The target is a DUF3006 domain-containing protein from Bacillota, possibly a single domain of it, and the binder is a 122-residue nanobody, numbered sequentially along its chain. All structures here are computed, and every verdict on binding comes from a prediction about the interface, not from a measurement.

Target sequence: MKYTIDRFEGKWAVCEGENGKMVNIEKSKLPKSARAGDVIVQENGQFRVNKKETEKRRKEIEELMSEIFEK

Starting nanobody: QVQLVESGGGLVQAGGSLRLSCAASGRTSGILYIGWFRQAPGKERDIVAAIPMIGGGTYYADSVKGRFTISRDNAKNTVYLQMNSLKPEDTAVYYCNANTKDPETGERSNSWGQGTQVTVSS

Backbone model:
């Protein structure tokens, strides 16, 4: 199952799933390296950061924001 | 498509604050970012702030950095613009904008709200 971390609130990582639904995942269940914007995957009850997908998504967002603010 | 409803505009004295809201409904799963633009009389519509719907960043025009804050409600597709230390030059119609990607064609398009007037008196 794949999620994107939107933000952290207290003990929770607030995430968006592949279906667009928001879900809260306990920070204790995530790798210490997990940050907002990261794509995480759940395999056999374990969460890990998918660095390749995370970087791809960050680049897409950065390009969109540059286009808007450069005008 | 996506429907956008703005609220929170009004008249305020310089140095004051307002909070704008933009509620998105309809086909929201395709939204890439929500942003606020503004248009003063006789001027072009300019970007103010934007927030991607996935990921963590917030983005601002230089003219509003440190004074305006864009944020998003997790449980709802609602985006807020907190405007502090308002100046007369902030007077404009503020438009909510959603940039969406059609899942079938991959085409991006913009949806706009009707606008909300913000007037800052000196």
């Amino acid at each position: 199952m794949k999620y994107t971390i939107d933000r952290f609130e207290g003990k929770w990582a607030v995430c968006e799933g592949e279906n667009g639904k928001m879900v809260n995942i306990e920070k204790s269940k995530l790798p210490k390296s997990a940050r907002a914007g990261d794509v995480i995957v759940q395999e056999n009850g374990q969460f890990r950061v998918n660095k390749k997908e995370t970087e791809k998504r960050r680049k897409e967002i950065e390009e969109l924001m540059s286009e808007i603010f450069e005008k | 498509q996506v429907q956008l409803v703005e609220s929170g505009g009004g008249l305020v004295q310089a140095g004051g604050s307002l909070r704008l809201s933009c509620a998105a409904s309809g086909r929201t799963s395709g939204i890439l970012y929500i942003g606020w633009f503004r248009q003063a009389p006789g001027k072009e519509r300019d970007i103010v702030a934007a927030i991607p719907m996935i990921g963590g960043g917030t983005y601002y025009a230089d003219s509003v950095k440190g004074r305006f804050t864009i944020s998003r409600d997790n449980a709802k597709n609602t985006v807020y613009l907190q405007m502090n230390s308002l100046k007369p030059e902030d007077t404009a119609v503020y438009y909510c904008n959603a940039n969406t990607k059609d899942p079938e064609t991959g085409e991006r398009s913009n949806s706009w709200g009707q606008g909300t007037q913000v007037t800052v008196s000196s």

At the start, nanobody Leu32, Tyr33, Ile47, Ala50, Pro52 and Tyr59 cover a hydrophobic helical surface made of target Ile61, Leu64, Met65, Ile68 and Phe69. Nanobody Ile54 rests on target Thr4 and Arg57, and Asn74 on target Arg7. Salt bridges join nanobody Arg72 and Arg108 to target Asp6 and Glu67, respectively. Each round mutates the parent, the best nanobody so far.

What does Met53Arg do to a CDR2 position that only grazes target Asp6? The predicted effect is positive, and the mutation is kept. Arg53 forms a salt bridge with target Glu16, although nanobody Asn74 leaves target Arg7. A long, positive side chain seems to suit this acidic stretch of strand.

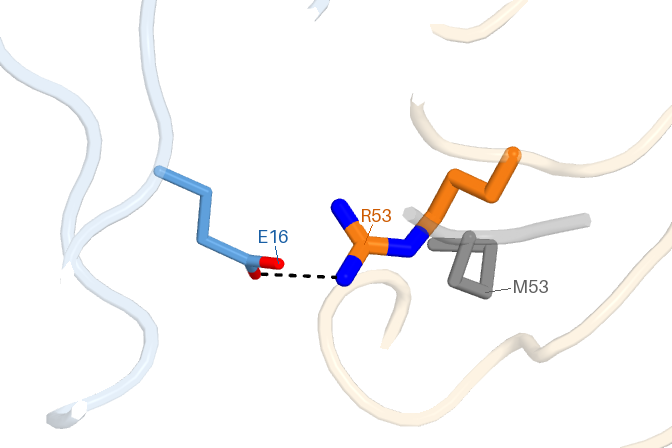
Met53Arg beside target Glu16, with the old side chain gray, the new one orange and target residues blue. In every panel, a dashed line is a polar contact in that particular model; only those that persist from model to model count as bonds in the text.

How does Arg53Asn+Gly56Arg fare, given that Arg53 pairs with target Glu16 and Gly56 brushes target Ala36 and Gly37? It ranks worse than the parent. Asn53 loses the salt bridge, nanobody Arg72 loses its own to target Asp6, and Arg56 lies against target Arg35. Lost attraction and added repulsion could both contribute.

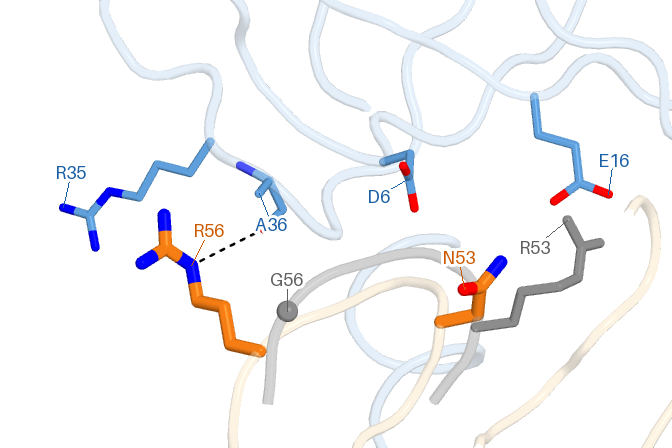
Arg53Asn+Gly56Arg with target Asp6, Glu16, Arg35 and Ala36.

What about Tyr33Phe, in a CDR1 ring lying on target Met65 and Ile68? The variant comes out behind in the prediction. Phe33 keeps both contacts and adds target Leu64, so the contacts do not explain why removing the hydroxyl costs anything.

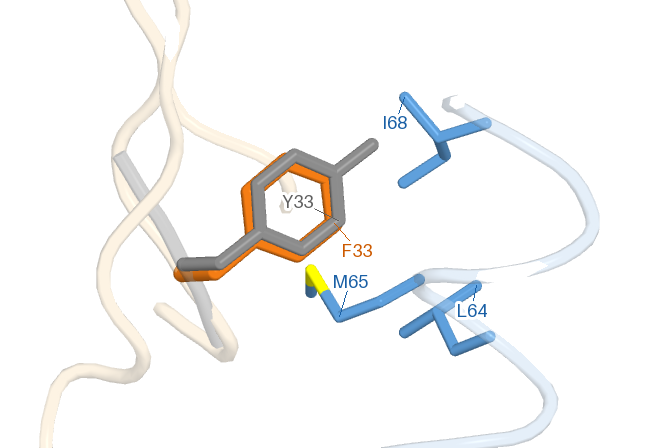
Tyr33Phe with target Leu64, Met65 and Ile68.

What follows from Ser29Asp+Pro52Val, where Ser29 skims target Glu16 and Pro52 sits on target Ile61? The design is far more likely to bind, by the model, and becomes the parent. Both new residues keep the old partners. Nanobody Ala61 reaches target Phe69 and Asn74 returns to target Arg7, while nanobody Arg108 loosens from target Leu64. Replacing a rigid proline may let CDR2 settle better, but neither mutation is tested alone.

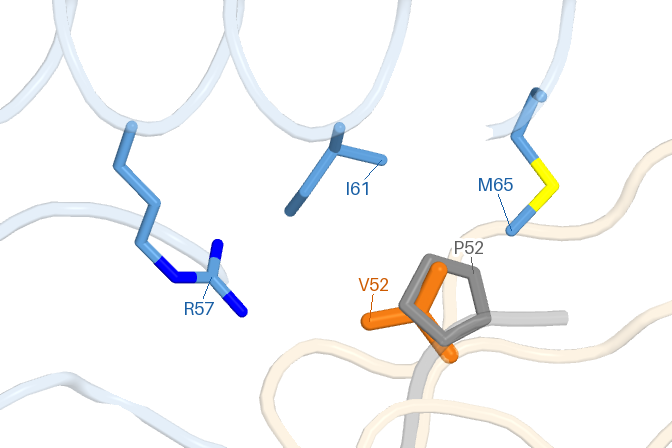
Pro52Val with target Arg57, Ile61 and Met65.

How is Gly56His received, where the glycine now has only a faint contact with target Asp6? It is predicted to be harmful. His56 hydrogen-bonds to target Asp6 and leans on target Arg7, but nanobody Arg72 ends up near that same arginine. Repulsion, or the loss of glycine's backbone freedom, may outweigh the new bond.

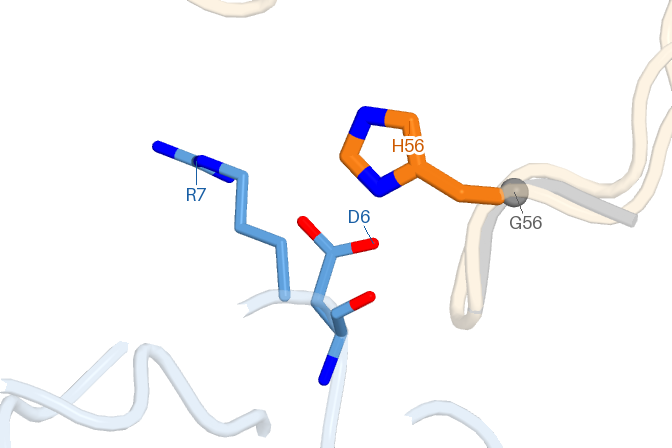
Gly56His with target Asp6 and Arg7.

And Gly56Ala+Tyr59Thr? Gly56 is just within reach of target Asp6, while Tyr59 spans target Ile61, Glu62, Met65 and Phe69 and hydrogen-bonds to Glu62. The predicted effect is strongly negative. Ala56 makes only glancing contacts, and Thr59 retains just target Phe69. A new salt bridge from nanobody Lys101 to target Glu60 does not compensate. Threonine is probably too short to cover the helix, though losing the glycine may also matter.

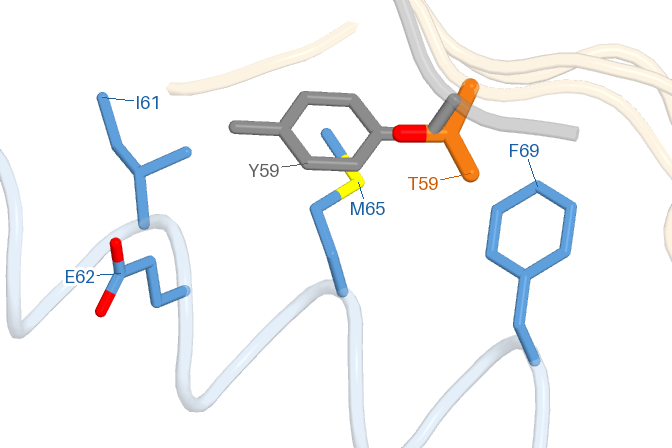
Tyr59Thr with target Ile61, Glu62, Met65 and Phe69.

Where does Arg53Lys+Ile54Val+Tyr59Leu lead? Arg53 pairs with target Glu16, and Tyr59 covers the helix. Ile54 nestles among target Thr4, Asp6, Glu16 and Met22, with a backbone hydrogen bond to target Arg57. The variant ranks far worse. Lys53 preserves the salt bridge, but Val54 loses target Met22, and Leu59 loses target Ile61 and Glu62. Trimming several side chains at once may leave the interface underfilled.

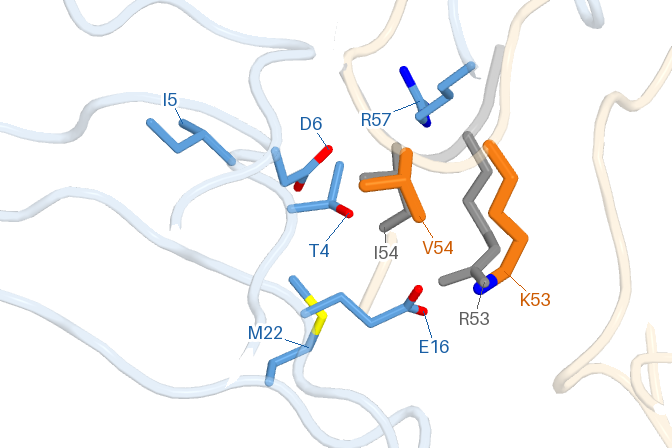
Arg53Lys+Ile54Val with target Thr4, Asp6, Glu16, Met22 and Arg57.

What comes of Ala50Leu+Ile54Asn+Arg108Leu, when Ala50 meets target Met65 and Phe69, Ile54 lies on the strands, and Arg108 grazes target Leu64 and Glu67? It falls far behind in the prediction. Leu50 adds target Ile68, while Leu108 finds no steady partner. Asn54 hydrogen-bonds to target Asp6 and Glu16 but leaves Met22, and nanobody Gly55 loses its backbone bond to target Asp6. New polar bonds may be a poor trade for hydrophobic packing, though the three effects cannot be separated.

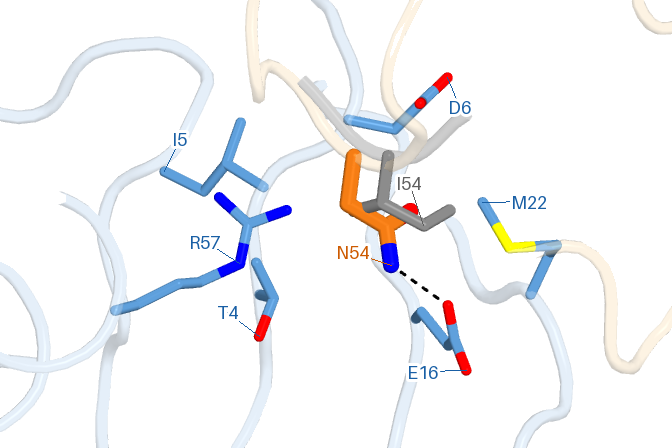
Ile54Asn with target Thr4, Asp6, Glu16, Met22 and Arg57.

How about Asp29Ser+Gly57Glu+Arg108Tyr? Asp29 skims target Glu16, Gly57 has no lasting contact, and Arg108 lightly touches target Leu64 and Glu67. This design ranks better and is the new parent. Tyr108 lies on target Glu60 and Leu64 and hydrogen-bonds to Glu60, which also gains a salt bridge from nanobody Lys101. Ser29 remains peripheral, and Glu57 has no steady partner. Tyrosine is the plausible contributor, offering a ring for the leucine and a hydroxyl for the acid, but it is not isolated.

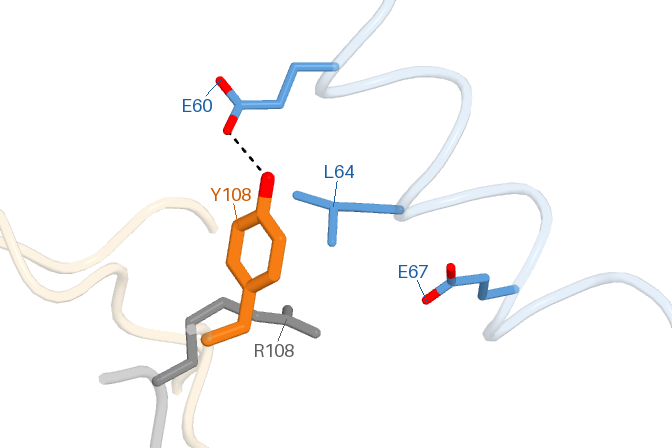
Arg108Tyr with target Glu60, Leu64 and Glu67.

What happens with Ser29Asn+Ile54Arg+Asn99Met, where Ser29 brushes target Glu16 and Gly20, Ile54 covers the strand patch, and Asn99 grazes target Leu64? The result is much less likely to bind, by the model. Asn29 bonds to the backbone of target Asn19, Met99 meets target Leu64, and Arg54 forms a salt bridge with target Glu16. However, Arg54 gives up target Asp6 and Met22, and nanobody Arg72 nears target Arg7. A long, charged side chain may fit poorly at position 54 despite the acid nearby.

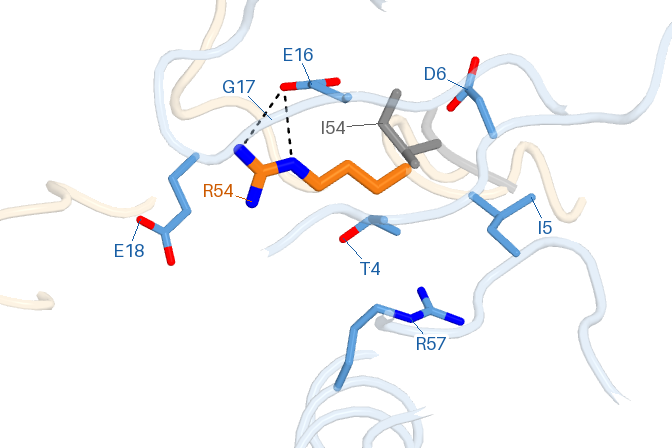
Ile54Arg with target Thr4, Asp6, Glu16 and Arg57.

What does Ile54Leu do alone, at the spot bounded by target Thr4, Asp6, Glu16 and Met22? It is predicted to be harmless but no better, so isoleucine stays. Leu54 loses target Met22 and keeps the rest, while nanobody Gly55 and Asn74 gain backbone hydrogen bonds with target Asp6 and Arg7, respectively. Hydrophobic bulk of this size appears to matter more than the Met22 contact itself.

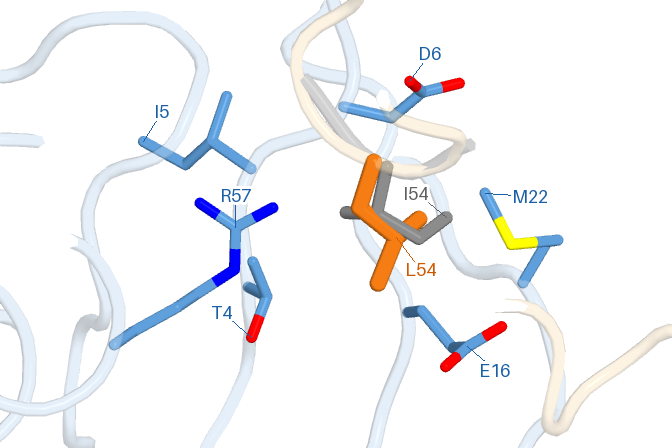
Ile54Leu with target Thr4, Asp6, Glu16, Met22 and Arg57.

What of Arg53Met+Asn99Val, replacing a partner of target Glu16 and a residue at the fringe of target Leu64? The predicted effect is negative. Met53 only brushes target Asp6, Val99 makes no steady contact, and nanobody Phe37 slips off target Ile68. Losing the Glu16 salt bridge is the likely cost, mirroring the first round.

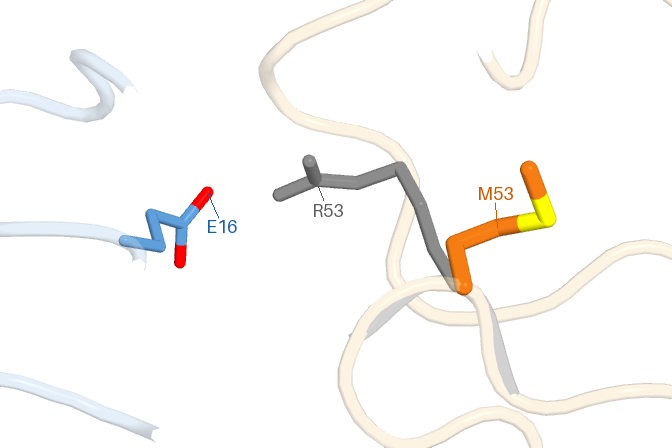
Arg53Met beside target Glu16.

How does Ile54Val+Lys101Arg+Tyr108His compare, with Ile54 on the strands, Lys101 paired with target Glu60, and Tyr108 on target Glu60 and Leu64? It ranks worse. Val54 again misses target Met22, Arg101 has no steady partner, and His108 retains only target Leu64. Both CDR3 links to target Glu60 vanish, suggesting that similar chemistry is not enough without the right geometry.

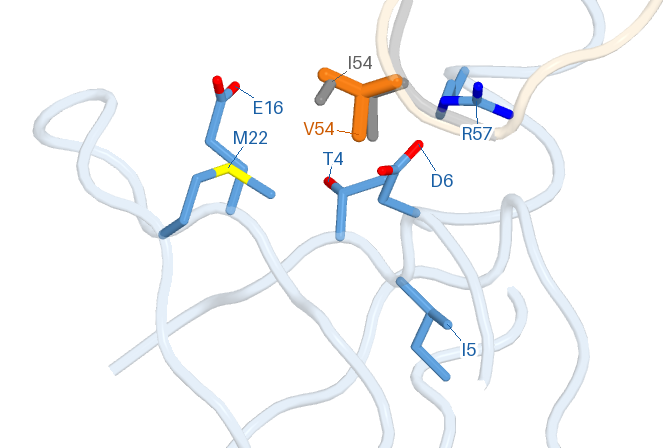
Ile54Val with target Thr4, Asp6, Glu16, Met22 and Arg57.

What results from Tyr33Gly+Ile54Thr+Lys101Gly? Tyr33 covers target Leu64, Met65 and Ile68, Ile54 sits on the strands, and Lys101 pairs with target Glu60. The variant lands far behind in the prediction. The model cannot place it on the target with confidence, so no new contacts can be read. Weakening an anchor in each of the three CDRs probably removes too much.

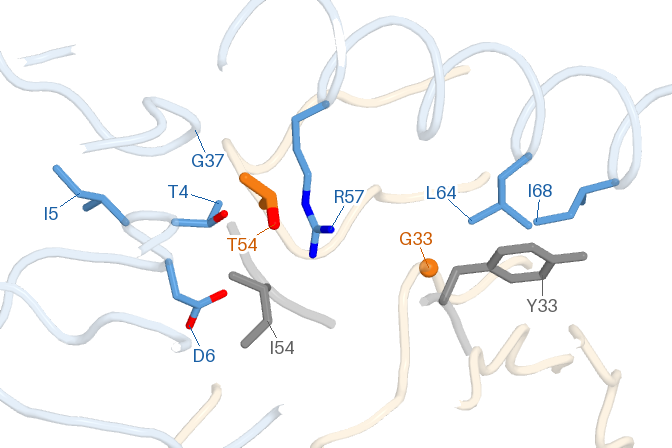
Tyr33Gly+Ile54Thr with target Thr4, Asp6, Arg57, Leu64 and Ile68.

What is the effect of Leu32Tyr+Ala50Val+Tyr59Leu, where Leu32 skims target Glu60 and Leu64, and both Ala50 and Tyr59 rest on target Met65 and Phe69? The combination is predicted to be harmful. Tyr32 settles on target Leu64, Val50 adds target Ile68, and Leu59 keeps both partners. Yet nanobody Tyr33 loses target Met65, and nanobody Phe37 loses target Ile68. Extra bulk may displace neighbors that already fit.

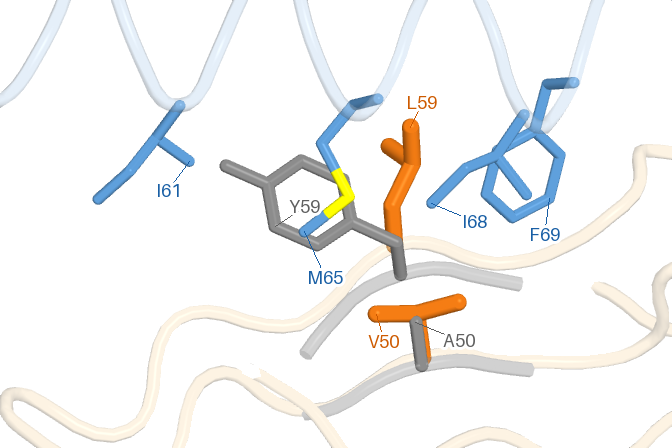
Ala50Val+Tyr59Leu with target Ile61, Met65, Ile68 and Phe69.

And Gly56Tyr+Lys101Leu, where Gly56 grazes target Asp6 and Lys101 holds target Glu60? It ranks much worse. Tyr56 lies across target Asp6 and Arg7, and nanobody Arg72 again sits near target Arg7. Leu101 finds no steady contact, and nanobody Tyr108 also lets go of target Glu60. Crowding at the strand and a weaker CDR3 grip probably add up.

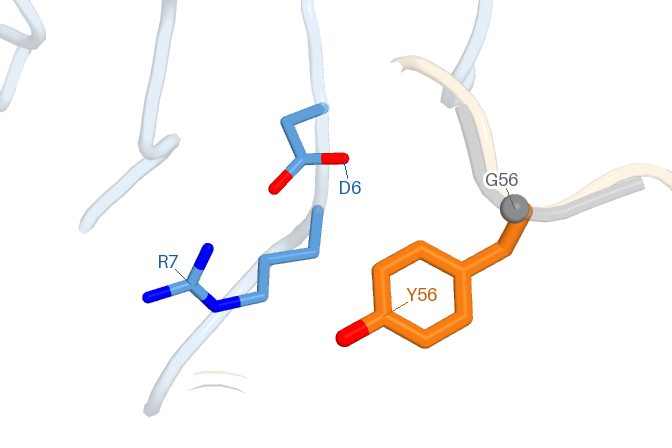
Gly56Tyr with target Asp6 and Arg7.

The best design overall comes from round nine and carries Met53Arg, Pro52Val, Gly57Glu and Arg108Tyr, with Ser29 restored. It ranks far better than the start, and its predicted interface is confident.

Final nanobody: QVQLVESGGGLVQAGGSLRLSCAASGRTSGILYIGWFRQAPGKERDIVAAIVRIGGETYYADSVKGRFTISRDNAKNTVYLQMNSLKPEDTAVYYCNANTKDPETGEYSNSWGQGTQVTVSS

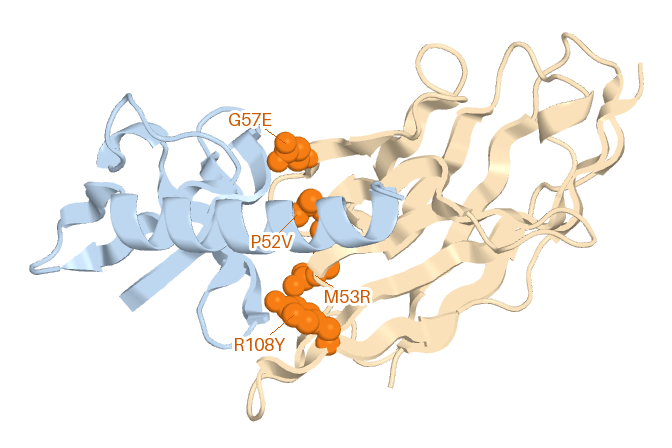
The whole final complex, with the target pale blue, the nanobody pale orange and side chains that differ from the start as orange spheres.

So what does this target want from a binder? On its hydrophobic surface from Ile61 to Phe69, the predictions favor a close-fitting cover: nanobody tyrosines at 33 and 59, a small Ala50, and Phe37, Ile47 and Val52 around them. On the strands, they favor isoleucine or leucine at nanobody position 54, with Arg53 and Arg72 pairing with target Glu16 and Asp6, respectively. At target Glu60, they favor nanobody Lys101 together with Tyr108, whose ring also covers target Leu64.

The predictions argue against replacing nanobody Gly56, enlarging Ala50, shortening Tyr59, or putting a smaller, polar or charged residue at 54, although most of that evidence comes from combined mutations. They also disfavor bringing positive charge near target Arg7 or Arg35, and adding contacts at the expense of those already in place.